# Fitting a helical minibinder to a phage tail protein

The surface covered by this binder belongs to a phage tail protein from Enterobacterales and is built mostly from helices. It offers tryptophans and isoleucines to pack against, polar side chains for hydrogen bonds, and a scattering of both charges.

Target sequence: MAKKDLRSLAIAPRAGFRHKTVVVPEWDGATVILREASSGAWLRWREVAVKGEANPDETVKASIEDQITNNILADVTLFVDVLLDESGLQAFSNEDIPLVAESYGPVHARLLKEALDLSKQDIETAEKK

Starting binder, 63 residues long: SDELRSLIRLLDSQMETLEEFEEEREEREEEMSEEEREEARWIEENLINSIPYTLRFIFMVLN

A model of the two together, with the target as the first chain:
Amino acid sequence: MAKKDLRSLAIAPRAGFRHKTVVVPEWDGATVILREASSGAWLRWREVAVKGEANPDETVKASIEDQITNNILADVTLFVDVLLDESGLQAFSNEDIPLVAESYGPVHARLLKEALDLSKQDIETAEKK
Amino acid sequence: SDELRSLIRLLDSQMETLEEFEEEREEREEEMSEEEREEARWIEENLINSIPYTLRFIFMVLN
């Protein structure tokens, strides 16, 4: 096999991450690949979550709706990182986060949970048995 | 530290938001359509799941 460019191999979305292929019935049976979230994605989650709560100049408490919206926005930072198309390329970029947040729902949340569970399997299996 | 303080504030806010959401949902559940109940359930689950994420960061700062 002709060698691929090393740069392409090292930055491929699946390179070095646990992943699995999932069929999504709600999306007309689309096939996606889920991977575990990167360290960068988790840092973005924290930045969004913390900034949504911390406003040193604000004297008015954020509404419950704003807090729910911000929590979804934070989760979308993880979702765009973990969702790959069937070719193994990221379906969304970080620039897509606001757009994805507008449509984020139960199927997206389920897929994110499945992706995040990839990171927990070894620890849970070793500790809880 | 400022990092730990902000995470604890976030955790307190997440717990308060979850409690308020659960109370509002329970008060209105009989009036809600099945679609509205299903949406409320996934929103509540999403709020619940965010709490362990914050705890994980707190753990990392304390170590």

At the outset, the binder's first helix ran from the target's Arg46 past Ala49 and Glu53 to Lys61, Ile64 and Ile68. Its second helix reached from the target's Tyr104 and Pro106 across Asn71 to Trp42, Trp45 and Leu116.

Every structure and outcome here was computed, and none rests on a binding measurement. Each mutant was made from the current lead, the best design up to that point, and compared with it. Substitutions are always in the binder.

## Mutant 1

The first mutant had phenylalanine in place of Leu10, glutamate in place of Ser13 and arginine in place of Phe21. Along the first helix, Leu10 had rested on target Ala49 and Glu53, Ser13 had hydrogen-bonded to that glutamate, and Phe21 had covered target Ile64 and Ile68.

It scored far below the starting design and was dropped. No reliable bound arrangement emerged. An acid facing another acid, or a charge facing isoleucines, could explain this, though the effects were not separated.

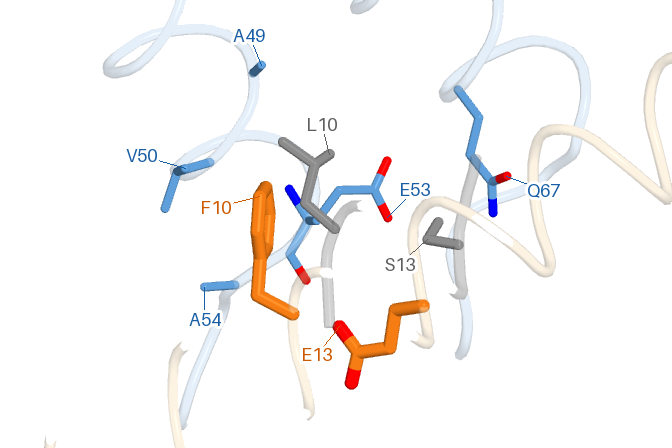
Phenylalanine in place of Leu10 and glutamate in place of Ser13, overlaid on the earlier pose near target Ala49 and Glu53, with old side chains gray, new ones orange and target residues blue. Each close-up shows one of several predicted models, with close polar atoms joined by dashes; the text follows the consensus of the predictions, so the two can differ.

## Mutant 2

Next came leucine in place of both Thr17 and Glu22, with tryptophan in place of Tyr53. Thr17 had hydrogen-bonded to target Gln67, Glu22 had no lasting partner, and Tyr53 had nestled against target Trp42, Trp45 and Leu116.

The calculation strongly disfavored the set, and the starting design stayed. The binder could not be placed with confidence. Perhaps the larger ring at 53 crowded the target's tryptophans, but it was not tested alone.

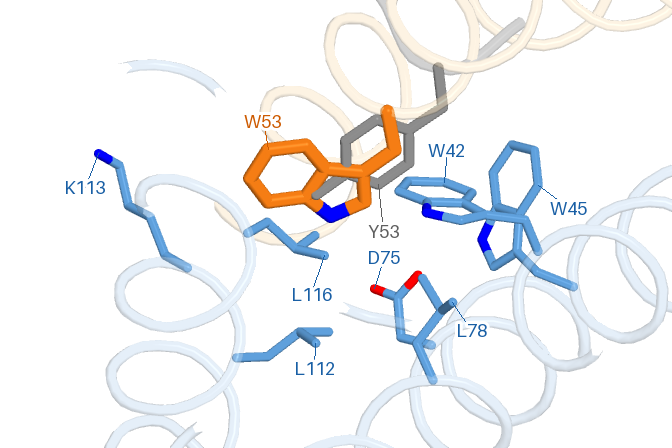
Tryptophan in place of Tyr53, beside target Trp42, Trp45 and Leu116.

## Mutant 3

This mutant carried lysine in place of Gln14, arginine in place of Met15 and phenylalanine in place of the binder's own Trp42. Gln14 had grazed target Trp45, Met15 had made no steady contact, and the binder's tryptophan had lain on target Ile72, Tyr104, Gly105 and Pro106.

It came out ahead in the prediction and became the current lead. Lys14 hydrogen-bonded to target Asn71, as did binder Asn46, while Arg15 found no partner. Phe42 let go of target Ile72 but still covered Tyr104 through Pro106. Lysine's longer reach plausibly contributed, although this mutant alone could not assign credit.

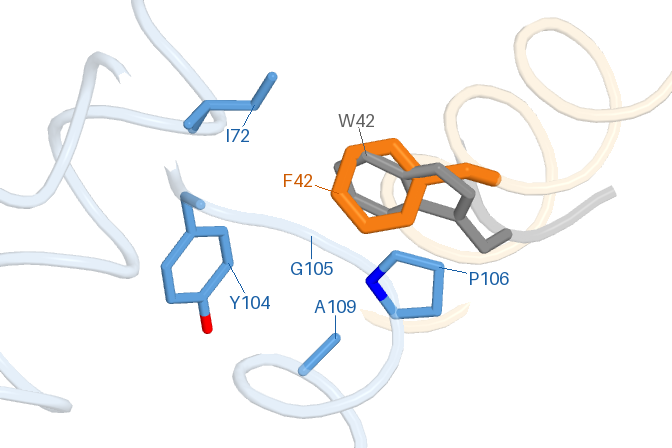
Phenylalanine in place of binder Trp42, near target Tyr104, Gly105 and Pro106.

## Mutant 4

The second helix received isoleucine in place of Asn49, methionine in place of Arg56 and tyrosine in place of Phe59. Asn49 and Phe59 had only brushed target Lys113 and Ile123, respectively. Arg56 had leaned on target Trp42 and Leu116 and hydrogen-bonded to the latter's backbone.

Together they were predicted to be very harmful, and none was kept. Met56 lay against target Trp42 and Ile123, Tyr59 against target Ile123 and Ala126, and Ile49 skimmed target Asp75. The hydrogen bond to target Leu116 was gone, as was that from the backbone of binder Asn46 to target Asn71. The added packing apparently did not compensate.

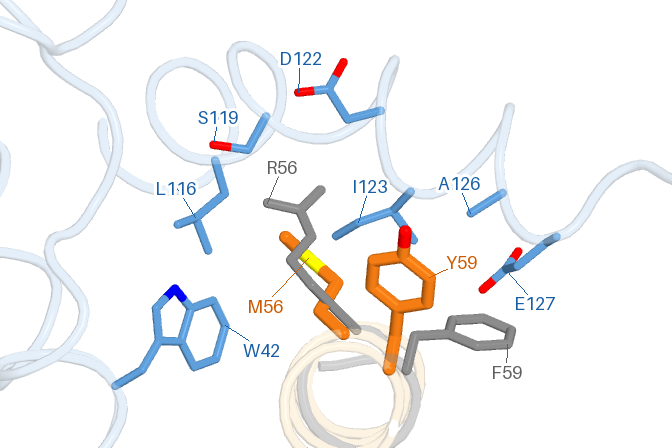
Methionine in place of Arg56 and tyrosine in place of Phe59, with target Trp42, Leu116, Ile123 and Ala126.

## Mutant 5

Here aspartate stood in place of Glu3, glutamate in place of Arg56 and isoleucine in place of Phe59. Glu3 had formed a salt bridge with target Arg46, Arg56 had engaged target Trp42 and Leu116, and Phe59 had just reached target Ile123.

The mutant scored level with the current lead and was not adopted. Asp3 preserved the salt bridge, Glu56 rested on target Trp42, and Ile59 made no stable contact. Neither the positive charge at 56 nor its hydrogen bond therefore seemed indispensable.

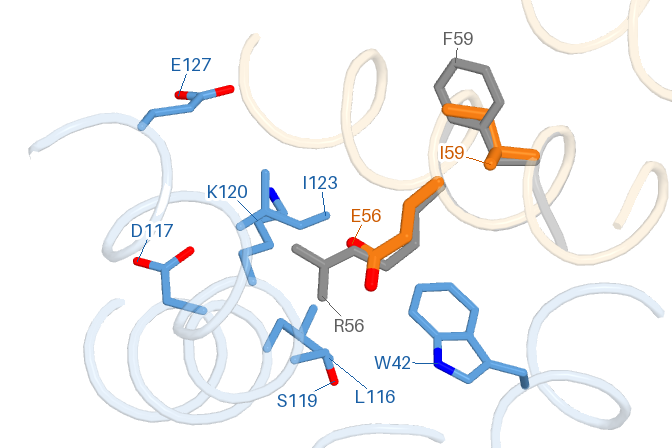
Glutamate in place of Arg56 and isoleucine in place of Phe59, near target Trp42, Leu116 and Ile123.

## Mutant 6

The only substitution was tryptophan in place of Glu16, which had formed a salt bridge with target Lys61.

It came out far behind in the prediction and was discarded, with no dependable placement on the target. A bulky neutral ring cannot supply a countercharge for lysine, but whether the lost charge or the added bulk mattered more remained unclear.

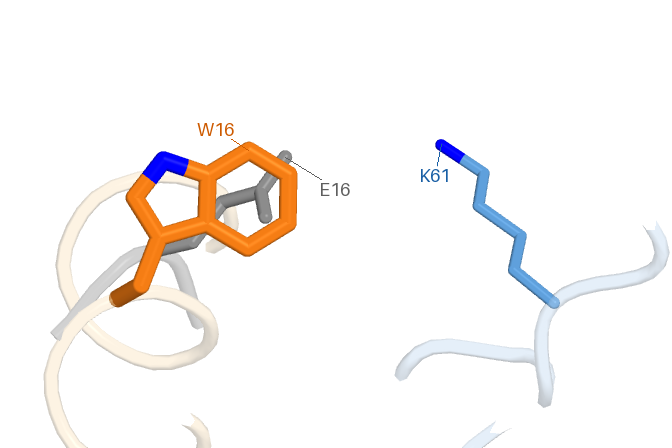
Tryptophan in place of Glu16, beside target Lys61.

## Mutant 7

This mutant put glutamine in place of Glu3, the salt-bridge partner of target Arg46.

The change was predicted to be harmless but brought no gain, so Glu3 stayed. Gln3 scarcely reached the arginine. Binder Leu10 picked up target Glu53, and binder Glu20 exchanged its bridge to target Lys61 for packing against Ile64. The charge pair near the binder's end probably contributed little, as is common for exposed salt bridges.

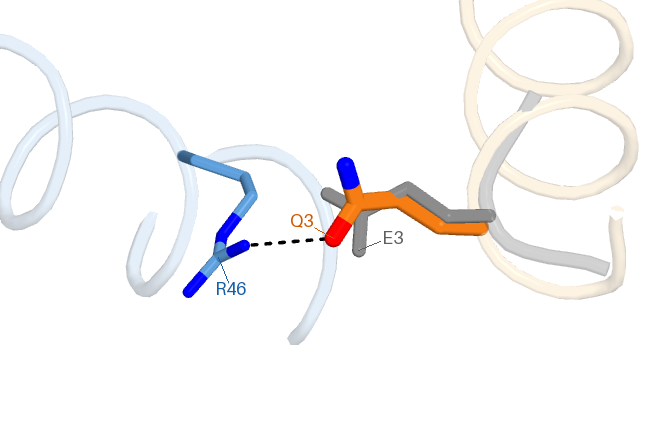
Glutamine in place of Glu3, beside target Arg46.

## Mutant 8

The substitutions were glycine in place of Ser50, methionine in place of Arg56 and tyrosine in place of Phe57. Ser50 had lightly touched target Asn71, Arg56 had held target Trp42 and Leu116, and Phe57 had sat against target Trp42, Trp45 and Arg46.

The mutant scored far below the current lead and was set aside. The binder shifted, leaving Met56 and Tyr57 without steady contacts, while Gly50 still grazed target Asn71. Binder Glu16 lost target Lys61, and binder Asn46 lost hydrogen bonds to target Asn71 and Asp75. Met56, shared with mutant 4, was a suspect, though unproven.

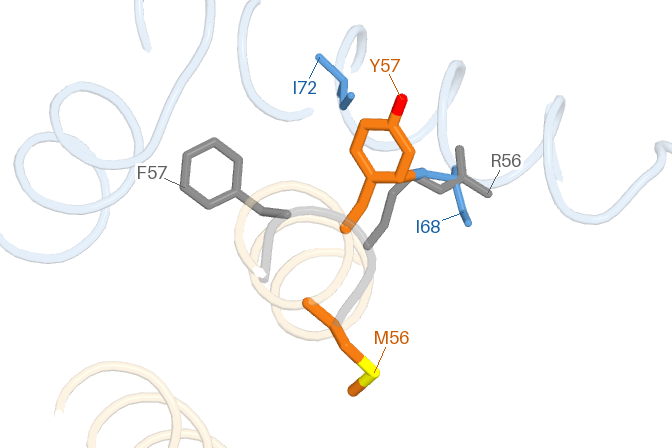
Methionine in place of Arg56 and tyrosine in place of Phe57, with the old binder overlaid on the new pose and target Ile68 and Ile72 drawn.

## Mutant 9

Tyrosine in place of Phe57 was then tried alone, where the ring had met target Trp42, Trp45 and Arg46.

The calculation favored it, and it entered the current lead. Tyr57 kept the same neighbors, while binder Glu20 lost its bridge to target Lys61, so the contacts did not explain the gain. A hydroxyl may suit a site bordered by arginine. Tyrosine by itself evidently had not caused the setback in mutant 8.

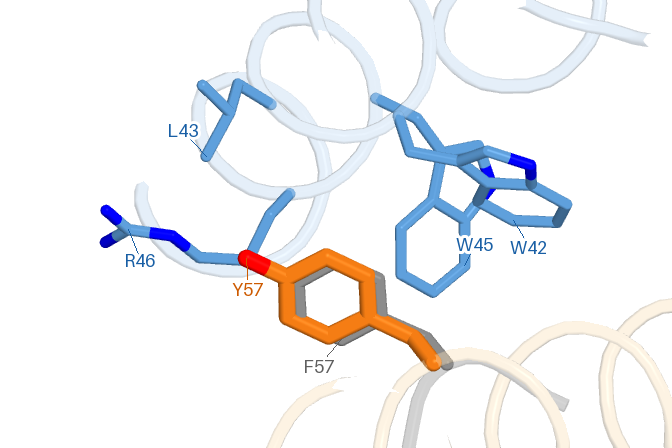
Tyrosine in place of Phe57, with target Trp42, Trp45 and Arg46.

## Mutant 10

This one combined isoleucine in place of Glu24, glycine in place of Ser50 and glutamate in place of Pro52. Glu24 and Ser50 had made glancing contact with target Ile64 and Asn71, respectively, and Pro52 had no regular partner.

The combination was predicted to be helpful, and all three were carried forward. Ile24 and Gly50 touched the target only lightly. Glu52 formed salt bridges with target Lys113 and Lys120 despite lying near target Asp117, which now paired with binder Arg56. Charge matching and the removal of a proline from a helix were both plausible causes, but neither was isolated.

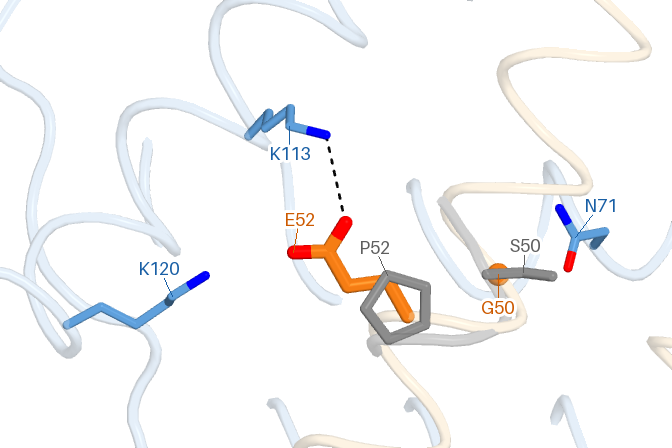
Glutamate in place of Pro52 and glycine in place of Ser50, near target Asn71, Lys113 and Lys120.

## Mutant 11

Alanine went in place of Glu20, glutamate in place of Asn46 and lysine in place of Arg56. Glu20 had lain on target Ile64, Asn46 had made a backbone hydrogen bond to target Asn71, and Arg56 had engaged target Leu116, Asp117 and Lys120.

The prediction was essentially unchanged, and the current lead stood. Ala20 hardly reached the isoleucine, and Glu46 retained the backbone bond while sitting near the like charge of target Asp75. Lys56 packed against target Trp42 and Leu116 and still bonded to the latter's backbone. Preserving those bonds may explain the tolerance.

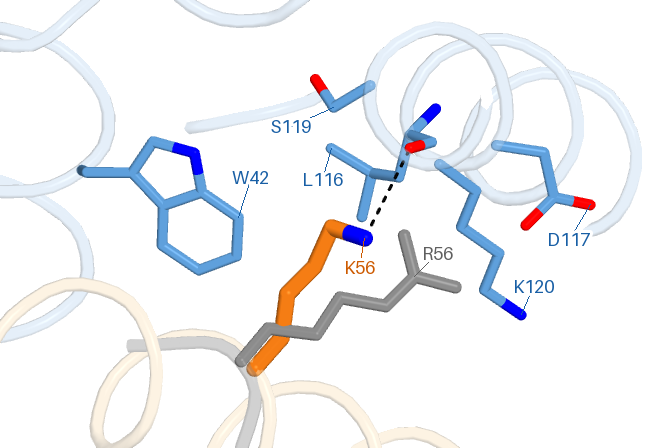
Lysine in place of Arg56, among target Trp42, Leu116, Asp117 and Lys120.

## Mutant 12

Glutamine in place of Lys14 restored the starting residue where lysine had hydrogen-bonded to target Asn71.

This scored below the current lead, so lysine remained. Gln14 merely brushed target Gln67 and Asn71. Binder Phe21 lost its packing on target Ile68 and binder Leu47 on target Asn71, although contacts appeared at target Ile64 and Lys61. This single substitution showed that Lys14 mattered in the prediction, probably through its hydrogen bond.

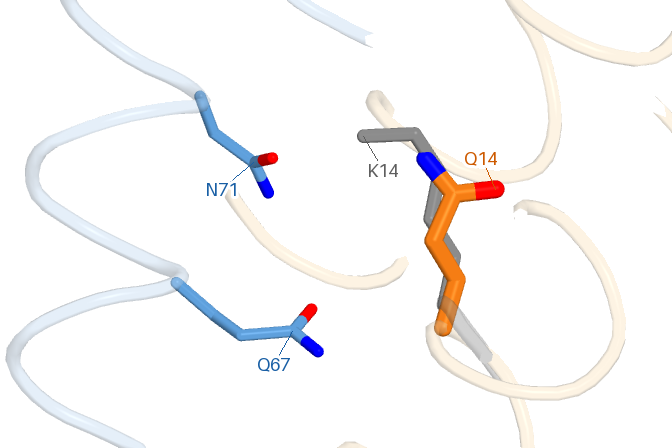
Glutamine in place of Lys14, near target Gln67 and Asn71.

## Mutant 13

Histidine was put in place of Asn49, which had been at the edge of contact with target Lys113.

The calculation showed no real preference, and asparagine was retained. His49 grazed target Asp75 and Lys113, and binder Asn46 gained hydrogen bonds to target Asn71 and Asp75. Position 49 seemed too loosely engaged for this exchange to matter.

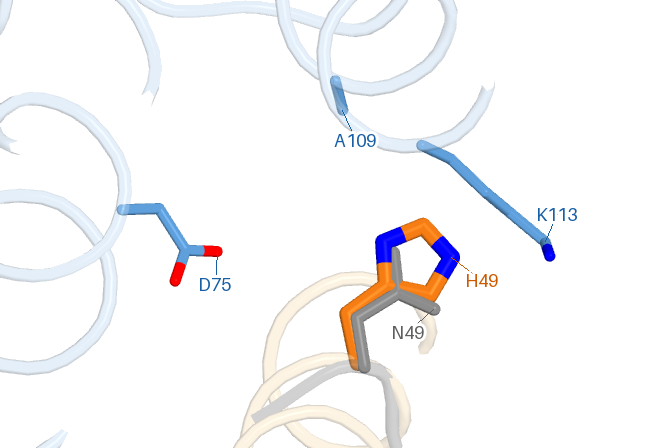
Histidine in place of Asn49, near target Asp75, Ala109 and Lys113.

## Mutant 14

Within the first helix came proline in place of Glu20, whose side chain had rested on target Ile64.

It was predicted to be harmful and was not kept. Pro20 made no lasting contact, and binder Ser13 lost its hydrogen bond to target Glu53. Since alanine had been tolerated here in mutant 11, distortion of the helix was a likelier cause than loss of the glutamate.

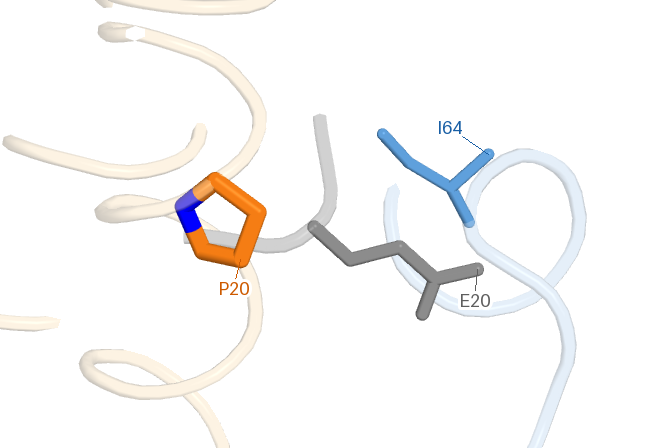
Proline in place of Glu20, beside target Ile64.

## Mutant 15

This mutant had isoleucine in place of Leu10, tyrosine in place of Lys14 and isoleucine in place of Phe42. Their target partners had been Ala49 and Glu53 for the leucine, Asn71 for the lysine, and Tyr104 through Pro106 for the phenylalanine.

It was heavily disfavored by the calculation and went no further. Ile10 packed against target Ala49 and Val50, Tyr14 lay on target Asn71 without a hydrogen bond, and Ile42 retained only target Pro106. Binder Ser13 and Asn46 also lost hydrogen bonds. Weaker polar anchoring and the missing ring at 42 may both have contributed.

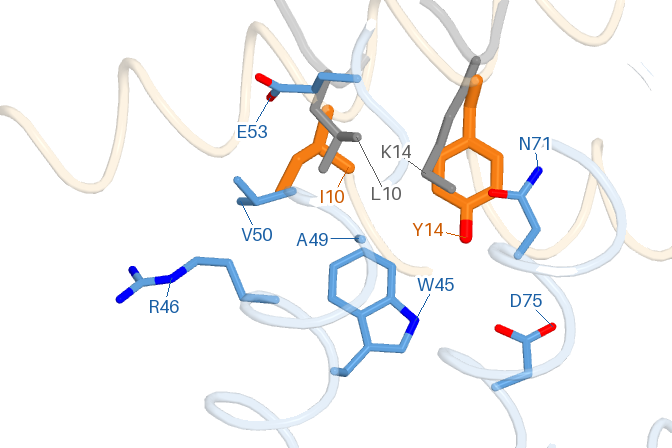
Isoleucine in place of Leu10 and tyrosine in place of Lys14, with target Ala49, Val50, Glu53 and Asn71.

## Mutant 16

Phenylalanine in place of Leu10 accompanied threonine in place of Lys14 and tryptophan in place of Tyr57. Leu10 had touched target Ala49 and Glu53, Lys14 had bonded to target Asn71, and Tyr57 had met target Trp42, Trp45 and Arg46.

The mutant came out far behind in the prediction, leaving the current lead intact. Phe10 additionally reached target Trp45 and Val50, and Trp57 kept the tyrosine's neighbors. Thr14, however, scarcely reached target Asn71, binder Thr17 lost its bond to target Gln67, and binder Glu52 its bridge to target Lys113. Larger rings apparently could not offset these losses and may have added to them.

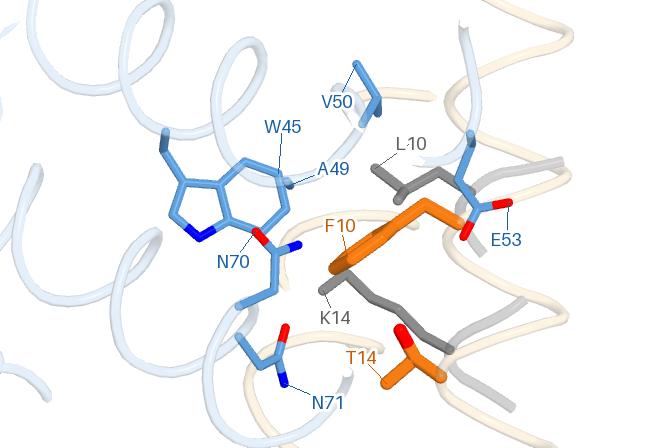
Phenylalanine in place of Leu10 and threonine in place of Lys14, with target Trp45, Ala49, Glu53 and Asn71.

## Mutant 17

Glutamine in place of Asn49 lengthened a side chain that had only skimmed target Lys113.

It scored about even with the current lead and was not taken up. Gln49 still just brushed the lysine. Binder Asn46 gained hydrogen bonds to target Asn71 and Asp75, while binder Glu52 lost its bridge to target Lys113, changes that may have been minor or offsetting.

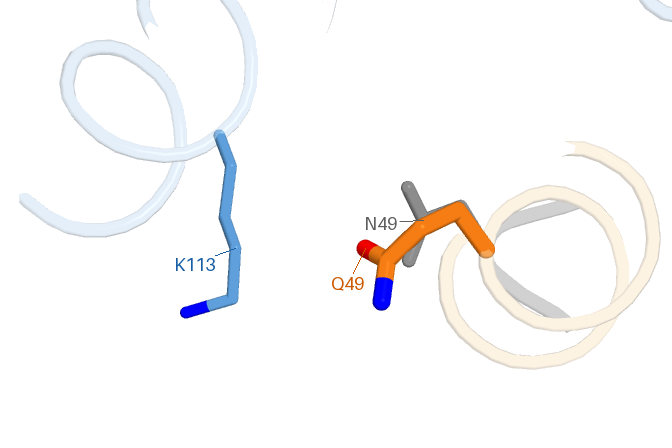
Glutamine in place of Asn49, beside target Lys113.

## Mutant 18

Leucine in place of Thr17 came with arginine in place of Asn46 and aspartate in place of Asn49. Thr17 had hydrogen-bonded to target Gln67, Asn46 had made its backbone bond to target Asn71, and Asn49 had grazed target Lys113.

The set was predicted to be harmless, without benefit, and the current lead was kept. Leu17 packed against target Ile64 and Gln67, binder Arg46 rested on target Ala109, and Asp49 formed a salt bridge with target Lys113. These contacts plausibly made up for the lost hydrogen bonds. Leucine's acceptance here also suggested that it was not the main problem in mutant 2.

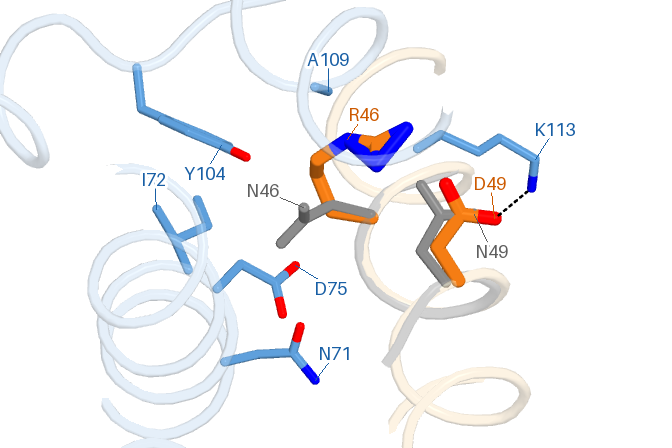
Arginine in place of Asn46 and aspartate in place of Asn49, near target Asn71, Asp75, Ala109 and Lys113.

## What the predictions favor

The best design overall was mutant 10: SDELRSLIRLLDSKRETLEEFEEIREEREEEMSEEEREEARFIEENLINGIEYTLRYIFMVLN

It scored far above the start, with a confidently modelled interface, and differed from it by Lys14, Arg15, Ile24, Phe42, Gly50, Glu52 and Tyr57.

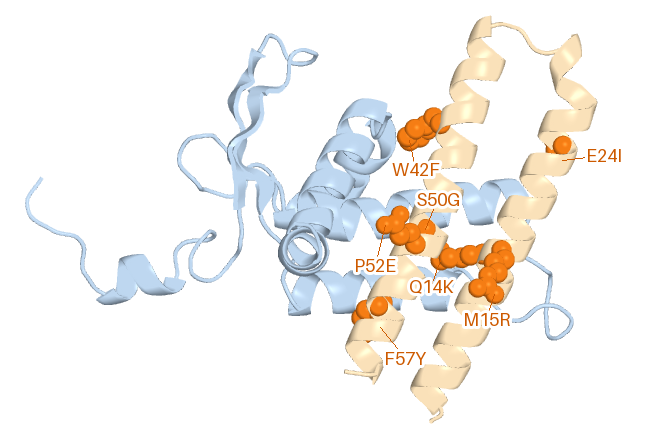
The whole final complex, with the target pale blue, the binder pale orange and the side chains that differ from the start as orange spheres.

The predictions favored aromatic side chains on the target's hydrophobic patches: binder Tyr53 and Tyr57 against target Trp42 and Trp45, Phe21 against target Ile64 and Ile68, and Phe42 over target Tyr104 through Pro106. Between these, they favored lysine at binder position 14, hydrogen-bonding to target Asn71. Lys14 and Tyr57 were supported by single substitutions. The case for the other rings, for Leu10 against target Ala49, and for an acid at 52 facing target Lys113 and Lys120 rested on contacts and combined changes.

Binder positions 3, 17, 46 and 49 accepted some variety. Position 56 tolerated long side chains of either charge, whereas both mutants with methionine there fell far behind. The calculations argued against proline at 20 and tryptophan at 16, even though Glu16 was not among the final design's main contacts. Every mutant that gave up Lys14 also scored lower, even when it gained packing elsewhere.